Q: A glutamine in an exposed target loop sits against the antibody's heavy chain. What are the two molecules?

A: The target is PRTRC system protein C from an unclassified Thioalkalivibrio, possibly one domain of it, and the binder is an antibody Fv. Every structure and binding outcome here is predicted, with no measurement behind it.

Q: These are the sequences.

Target: MTATTETMTRIFRLGATDFPDPDPQMQPDDVVELLQRNNPAMPPCQLGERSVEGNRLVFTLDKEPAKTKG

Starting design: VH: EVQLVESGGDLVKPGGSLKLSCAASGFTGGNPMMSWVRQTPDKRLEWVATITSIVNVPYYPDTVKGRFTISRDNAKNTLYLQMSSLKSEDTAMYYCTRNDVSPIYLPTGMDYWGQGTSVTVSS VL: NIMMTQSPSSLAVSAGEKVTMNCKSSQSLLQKAEQVNYLAWYQQKPGQSPKLLIYWASTRASGVPDRFTGSGSGTDFTLTISSVQTEDLAVYYCHQYLSSKTQTFGGGTKLEIK

Here is the predicted structure of the unmutated complex.
Amino acid sequence: MTATTETMTRIFRLGATDFPDPDPQMQPDDVVELLQRNNPAMPPCQLGERSVEGNRLVFTLDKEPAKTKG
Amino acid sequence: EVQLVESGGDLVKPGGSLKLSCAASGFTGGNPMMSWVRQTPDKRLEWVATITSIVNVPYYPDTVKGRFTISRDNAKNTLYLQMSSLKSEDTAMYYCTRNDVSPIYLPTGMDYWGQGTSVTVSS
Amino acid sequence: NIMMTQSPSSLAVSAGEKVTMNCKSSQSLLQKAEQVNYLAWYQQKPGQSPKLLIYWASTRASGVPDRFTGSGSGTDFTLTISSVQTEDLAVYYCHQYLSSKTQTFGGGTKLEIK
Repeated sequence: MTATTETMTRIFRLGATDFPDPDPQMQPDDVVELLQRNNPAMPPCQLGERSVEGNRLVFTLDKEPAKTKG
Repeated sequence: EVQLVESGGDLVKPGGSLKLSCAASGFTGGNPMMSWVRQTPDKRLEWVATITSIVNVPYYPDTVKGRFTISRDNAKNTLYLQMSSLKSEDTAMYYCTRNDVSPIYLPTGMDYWGQGTSVTVSS
Repeated sequence: NIMMTQSPSSLAVSAGEKVTMNCKSSQSLLQKAEQVNYLAWYQQKPGQSPKLLIYWASTRASGVPDRFTGSGSGTDFTLTISSVQTEDLAVYYCHQYLSSKTQTFGGGTKLEIK
């Protein structure tokens, strides 16, 4: 007997690059921090809009504008 | 039946070390996010450590960072808390917690709690 | 670090009465992309471990009676018990988990039944 359960997979997208979810129980903001730590060439990013593509939750990563003191 | 059972609590002197264990049983699948939360004698709850489910990233508050280490052995379904340089303010009941494995991948809080193990740090 | 303040620290009511208790955070707990407040409520009965009541500010955990209602968003949150039962005698804690890096519990509200 097959259980009918809807399961969503998270994807983190920066431009044309999709990063698979490293850990589905991490808060999405914590995932972004981990992705940046594991990918040093990645620019500073923050969560943008979330969208749905079929069975996938897509979290868009927005590049942070350069910030300067004062 | 789903259970978390903590052990290893003891009376120790300041500066001492202690390792807590939390045995998980009755859960199906997954290695979910797990945490240690302590309750001090005045009944306040304080988060002590979290380890993430798949990538095993540890998190600690400043009050214990550098002194406590959270770890897990997935083959034994056991969570650990290694405590060192213990202080009197570490006296508390230590609870093991586990998140549910949700069909929606957003954290829901600490769904399961053990019964706790008591740590007393006293001269 | 996000500070959590609960009020009142204690209250006593008769069975059947409505109870409201509050939790305030020093920063918003709303993640706007997900439209989720990372705020949970726990019940701890005498001699027992805490039990999850509410997560995402307003979603009841499995098996929690519908007399328990969580509400609020951003920095102000409320737990309401619509008709208090004698078994509701407990301390109630709010918990913010906006990030796993800095989780915080409120100081608790003790509910007594007259």

Numbering is sequential along each chain. Antibody residues are marked heavy or light, and the rest are the target's. For the first step, is heavy p.Ile54Lys predicted to bind tighter, looser or the same?

A: Looser. Heavy Ile54, in CDR-H2, rests against Asp23 and Pro24, and its backbone hydrogen-bonds to Asp23. Lysine yields no reliable pose, which suggests that nonpolar packing matters more here than a charge opposite the aspartate.

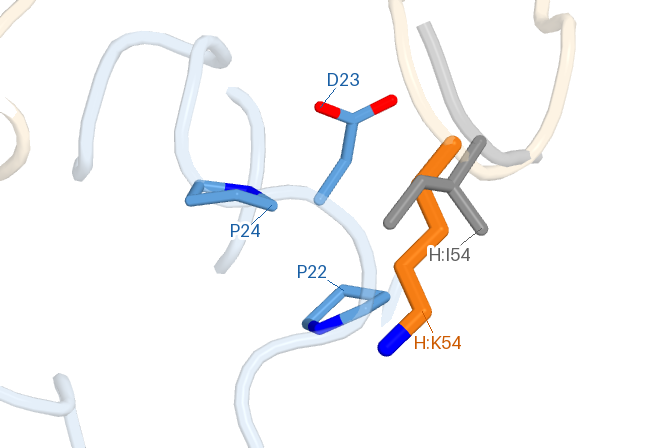
Heavy p.Ile54Lys beside Pro22, Asp23 and Pro24, with the old side chain gray, the new one orange and target residues blue. Only one of the repeated predictions is pictured each time, with dashes for its possible hydrogen bonds; only those that persist from model to model count as bonds in the text.

Q: What is the expected outcome of light p.Leu98Ile?

A: Probably diminished binding. Light Leu98, in CDR-L3, only grazes Gln27, yet the variant cannot be placed with confidence. So faint a contact does not explain the loss.

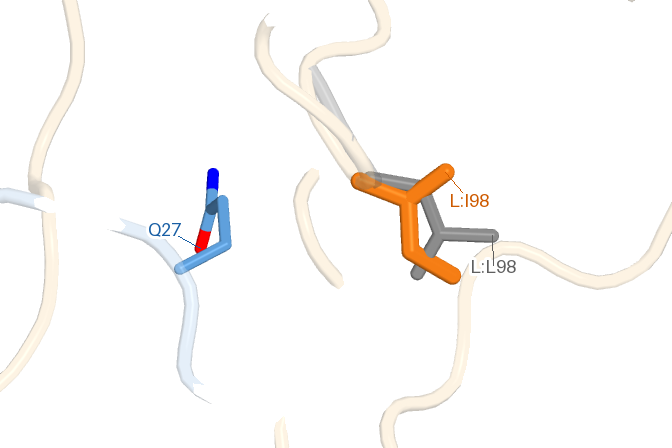
Light p.Leu98Ile near Gln27.

Q: True or false: light p.Ser99Ala and the working design bind about equally.

A: False; the variant is predicted to bind far worse. Light Ser99 hydrogen-bonds to Asp30, in a target helix. Alanine lacks the hydroxyl and gives no dependable pose, so that bond is probably an anchor.

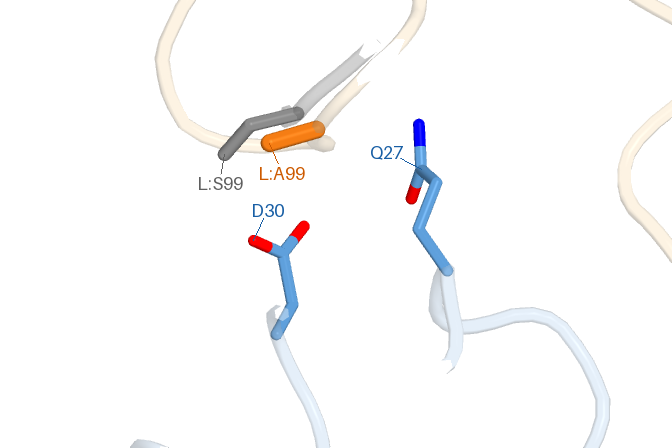
Light p.Ser99Ala laid onto the earlier pose, with Gln27 and Asp30.

Q: Does heavy p.Ser53Gln leave binding intact?

A: No, it impairs predicted binding. Heavy Ser53 holds Asp23 through both backbone and side chain. With glutamine the pose is uncertain, perhaps because the longer side chain overshoots so close a partner.

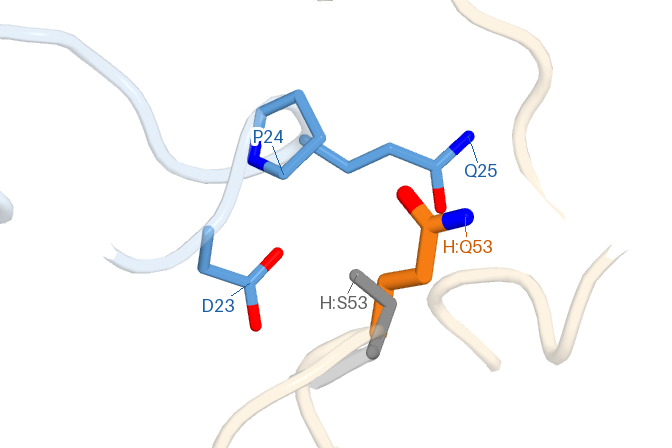
Heavy p.Ser53Gln with Asp23, Pro24 and Gln25.

Q: Can heavy p.Pro107Thr out-bind the working design?

A: No, it is predicted to fall short. Heavy Pro107, in CDR-H3, lies against Gln27. Threonine offers no convincing pose, and its polar hydroxyl may suit this spot poorly.

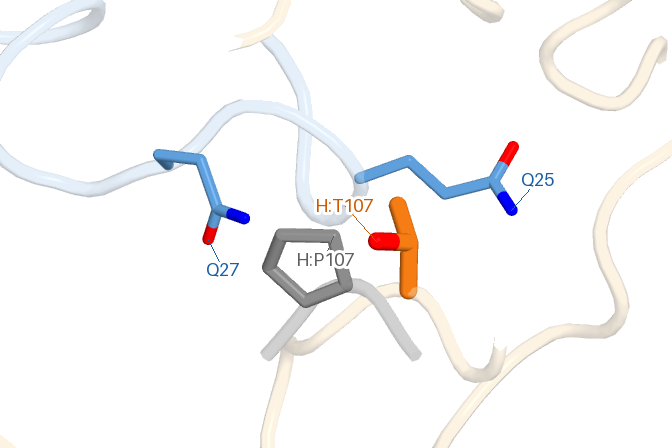
Heavy p.Pro107Thr with Gln25 and Gln27.

Q: In what direction, if any, would heavy p.Leu106Arg together with light p.Ser100Asn move binding?

A: Upward in the prediction, and the pair enters the working design. Light Ser100 hydrogen-bonds to Gln27 and, through its backbone, to Asp30. Asparagine keeps the Asp30 bond, bonds to the Gln27 backbone and nestles against both residues. Light Ala33 also gains contact with Phe59.

Heavy position 106 trades leucine's packing on Pro28 for an arginine near Arg50, where like charges should repel. The asparagine looks the likelier contributor, but neither substitution is tested alone.

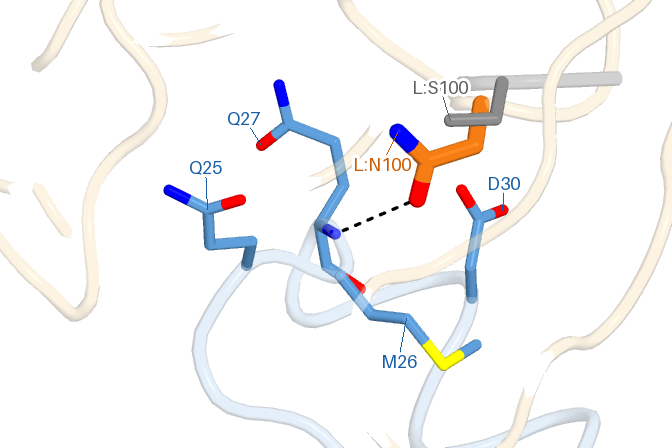
Light p.Ser100Asn with Gln25, Met26, Gln27 and Asp30.

Q: Give a verdict on heavy p.Ser53Asn: tighter, looser or the same?

A: Much looser, as modelled. The backbone bond to Asp23 survives, but the side-chain bond goes, and heavy Tyr105 stops packing against Arg10. Both amides fare worse here, apparently because a short hydroxyl fits better.

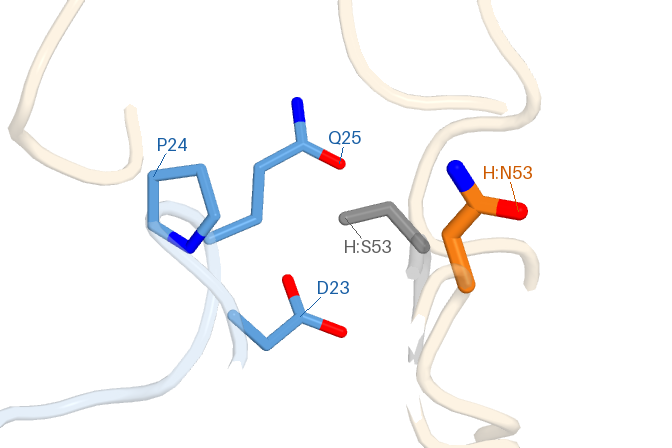
Heavy p.Ser53Asn with Asp23, Pro24 and Gln25.

Q: What outcome is expected for heavy p.Tyr105Ala?

A: Probably improved binding, so it is carried forward. The tyrosine spreads over Thr5, Arg10 and Leu57, whereas alanine touches only Arg10, and heavy Ile54 loses its packing on Asp23. Lost contacts do not explain a gain, though a small residue may let CDR-H3 settle more easily.

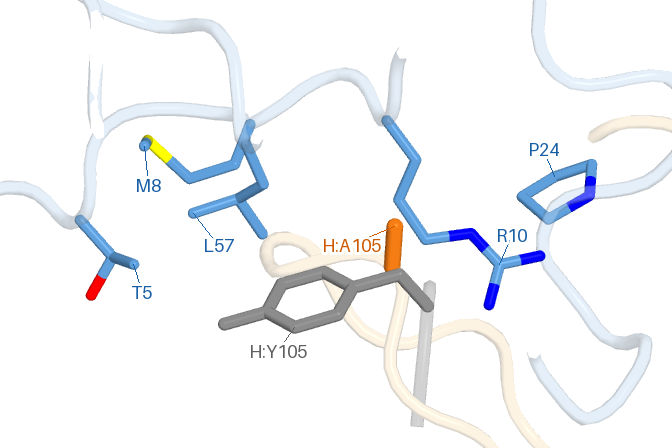
Heavy p.Tyr105Ala with Thr5, Met8, Arg10 and Leu57.

Q: Heavy p.Pro107Asp binds about as well as the working design. True or false?

A: False; its computed binding is far worse. The proline now rests on Gln25 and Gln27, which aspartate hardly reaches. Light Tyr38 gains a hydrogen bond to Gln27, but heavy Pro103 loses its backbone pairing with Met8. A charge seems a poor replacement for nonpolar packing here.

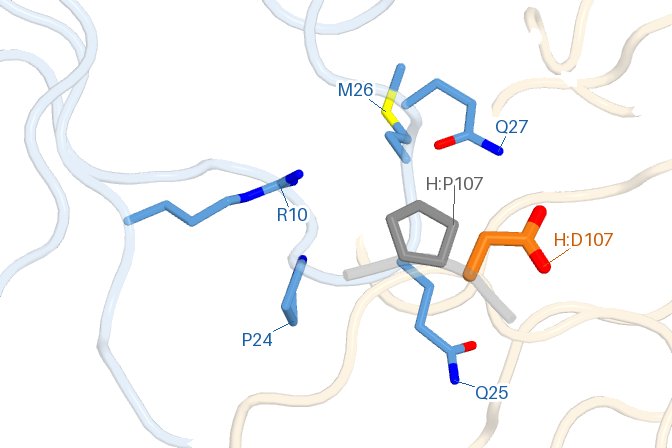
Heavy p.Pro107Asp with Gln25, Met26 and Gln27.

Q: Does binding survive heavy p.Tyr59Ile?

A: Yes, essentially untouched in the prediction, and the working design keeps its tyrosine. That ring only brushes Met26 and Asp30, and isoleucine makes no lasting contact, so the position looks peripheral.

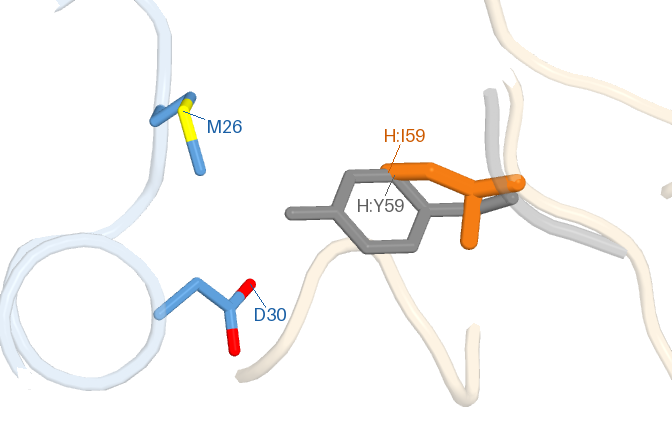
Heavy p.Tyr59Ile near Met26 and Asp30.

Q: Can heavy p.Ala105Tyr with light p.Asn100Tyr out-bind the working design?

A: No, the pair is predicted to fall short. Heavy Tyr105 covers Met8, Arg10 and Leu57 and pairs backbones with Met8. Light Tyr100 leans on Gln25, giving up the asparagine's bonds to Gln27 and Asp30. The pose shifts: heavy Ser53 moves its backbone bond from Asp23 to Gln25, and heavy Met33 loses its bond to Gln25. Restoring heavy Tyr105 undoes an earlier gain, so the light substitution's share is unclear.

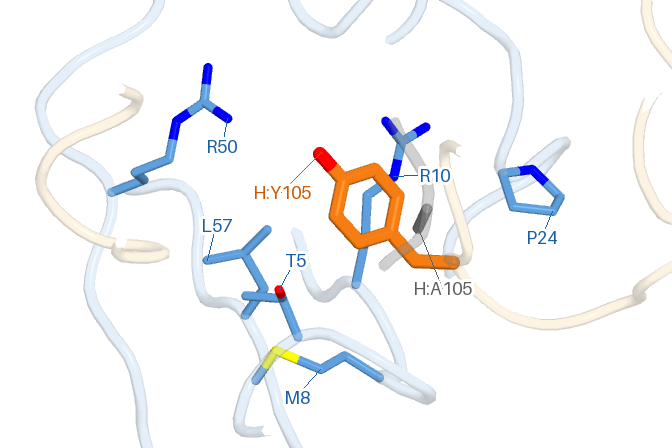
Heavy p.Ala105Tyr with Met8, Arg10 and Leu57.

Q: Which way, if any, would heavy p.Ala105Trp move binding?

A: Sharply downward, by prediction. Where alanine meets only Arg10, tryptophan also covers Thr5, Met8 and Leu57, with hydrogen bonds to Thr5 and Arg10. Meanwhile heavy Pro103 and heavy Ile104 both lose their hold on Met8. As with tyrosine, bulk seems to buy contacts at the expense of the loop's fit.

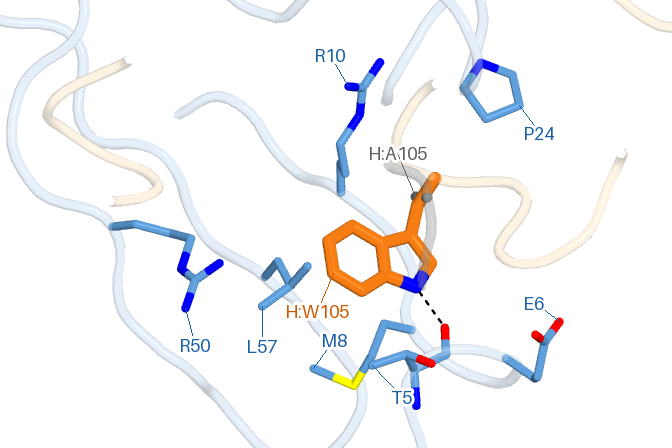
Heavy p.Ala105Trp with Thr5, Met8, Arg10 and Leu57.

Q: What is the verdict on heavy p.Met33Trp plus heavy p.Pro103Tyr: tighter, looser or the same?

A: Far looser in the model, with no trustworthy pose. Heavy Met33, in CDR-H1, packs against Gln25 and bonds to it through the backbone. Heavy Pro103 touches Thr5 and pairs backbones with Met8. Either large ring could crowd its site, and this step cannot separate them.

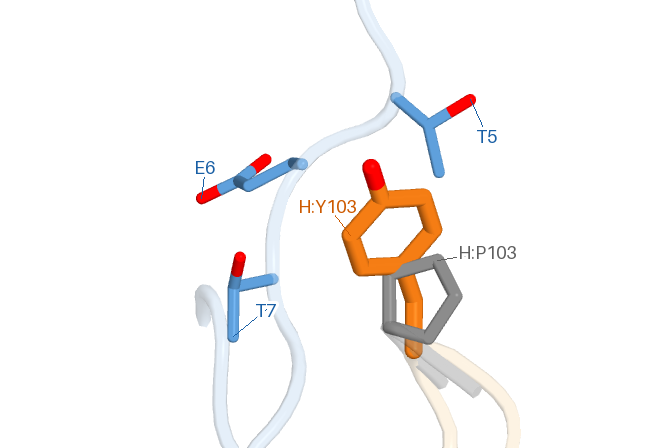
Heavy p.Pro103Tyr laid onto the earlier pose, with Thr5, Glu6 and Thr7.

Q: What is expected of heavy p.Met33Pro?

A: Probably greatly diminished binding, again without a settled pose. Proline has no backbone NH to donate and lacks methionine's flexible reach, so it plausibly spoils both contacts with Gln25.

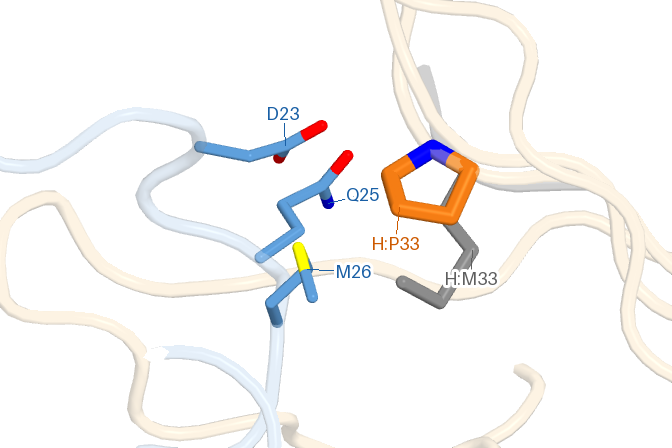
Heavy p.Met33Pro laid onto the earlier pose, with Asp23, Gln25 and Met26.

Q: True or false: heavy p.Ile104Val with light p.Gln31Arg binds about as well as the working design.

A: False; predicted binding is far worse, and the pose is unresolved. Heavy Ile104 sits against Met8, while light Gln31, in CDR-L1, touches Pro28 and hydrogen-bonds to Asp29. Valine may be too short or arginine too long, but neither can be singled out.

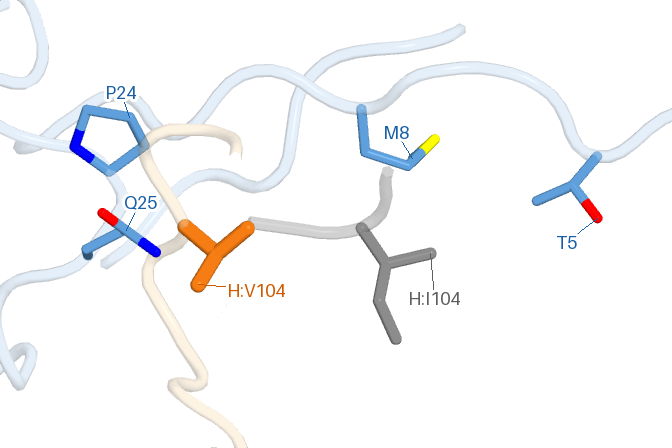
Heavy p.Ile104Val laid onto the earlier pose, with Thr5, Met8, Pro24 and Gln25.

Q: Does heavy p.Pro107Leu leave binding intact?

A: Yes, and it improves predicted binding, so the working design adopts it. Leucine keeps proline's contact with Gln27 but not with Gln25. Instead, heavy Asn31 and heavy Ser53 gain backbone bonds to Gln25, and heavy Thr52 moves its packing there from Met26, while heavy Ser53 releases Asp23. Set beside threonine and aspartate, this suggests the position favors a nonpolar side chain.

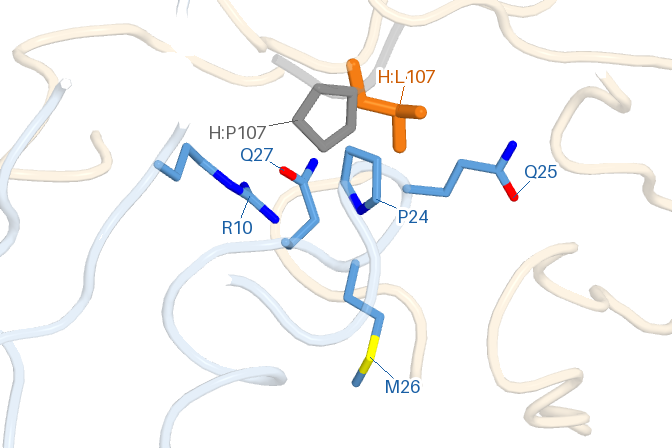
Heavy p.Pro107Leu with Gln25, Met26 and Gln27.

Q: Which design is best overall?

A: The one combining heavy p.Tyr105Ala, heavy p.Leu106Arg, heavy p.Pro107Leu and light p.Ser100Asn. It is predicted to bind far better than the start, with a confidently modelled interface.

Final design: VH: EVQLVESGGDLVKPGGSLKLSCAASGFTGGNPMMSWVRQTPDKRLEWVATITSIVNVPYYPDTVKGRFTISRDNAKNTLYLQMSSLKSEDTAMYYCTRNDVSPIARLTGMDYWGQGTSVTVSS VL: NIMMTQSPSSLAVSAGEKVTMNCKSSQSLLQKAEQVNYLAWYQQKPGQSPKLLIYWASTRASGVPDRFTGSGSGTDFTLTISSVQTEDLAVYYCHQYLSNKTQTFGGGTKLEIK

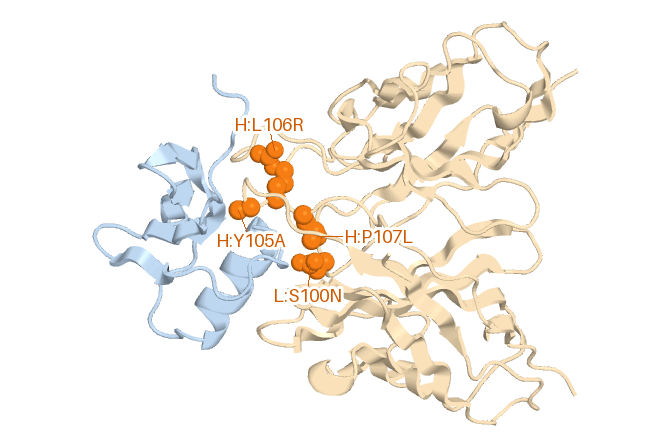
The whole final complex, with the target pale blue, the binder pale orange and side chains that differ from the start as orange spheres.

Q: What does this target want from a binder?

A: The predictions favor hydrogen bonds, many from backbone, along Asp23, Gln25, Gln27 and Asp30. The heavy chain holds the first two, with methionine at 33, a small serine at 53 and nonpolar isoleucine at 54. The light chain holds the others, with a hydroxyl at 99 and, less certainly, an amide at 100, while light Lys101 forms a salt bridge with Glu33.

In CDR-H3, they favor keeping heavy Pro103 and heavy Ile104 against Met8, a small residue at heavy 105 beside Arg10, and leucine at heavy 107 against Gln27. They disfavor large rings at heavy 105, polar or charged residues at heavy 107, amides at heavy 53, lysine at heavy 54, proline at heavy 33, isoleucine at light 98 and loss of the hydroxyl that meets Asp30.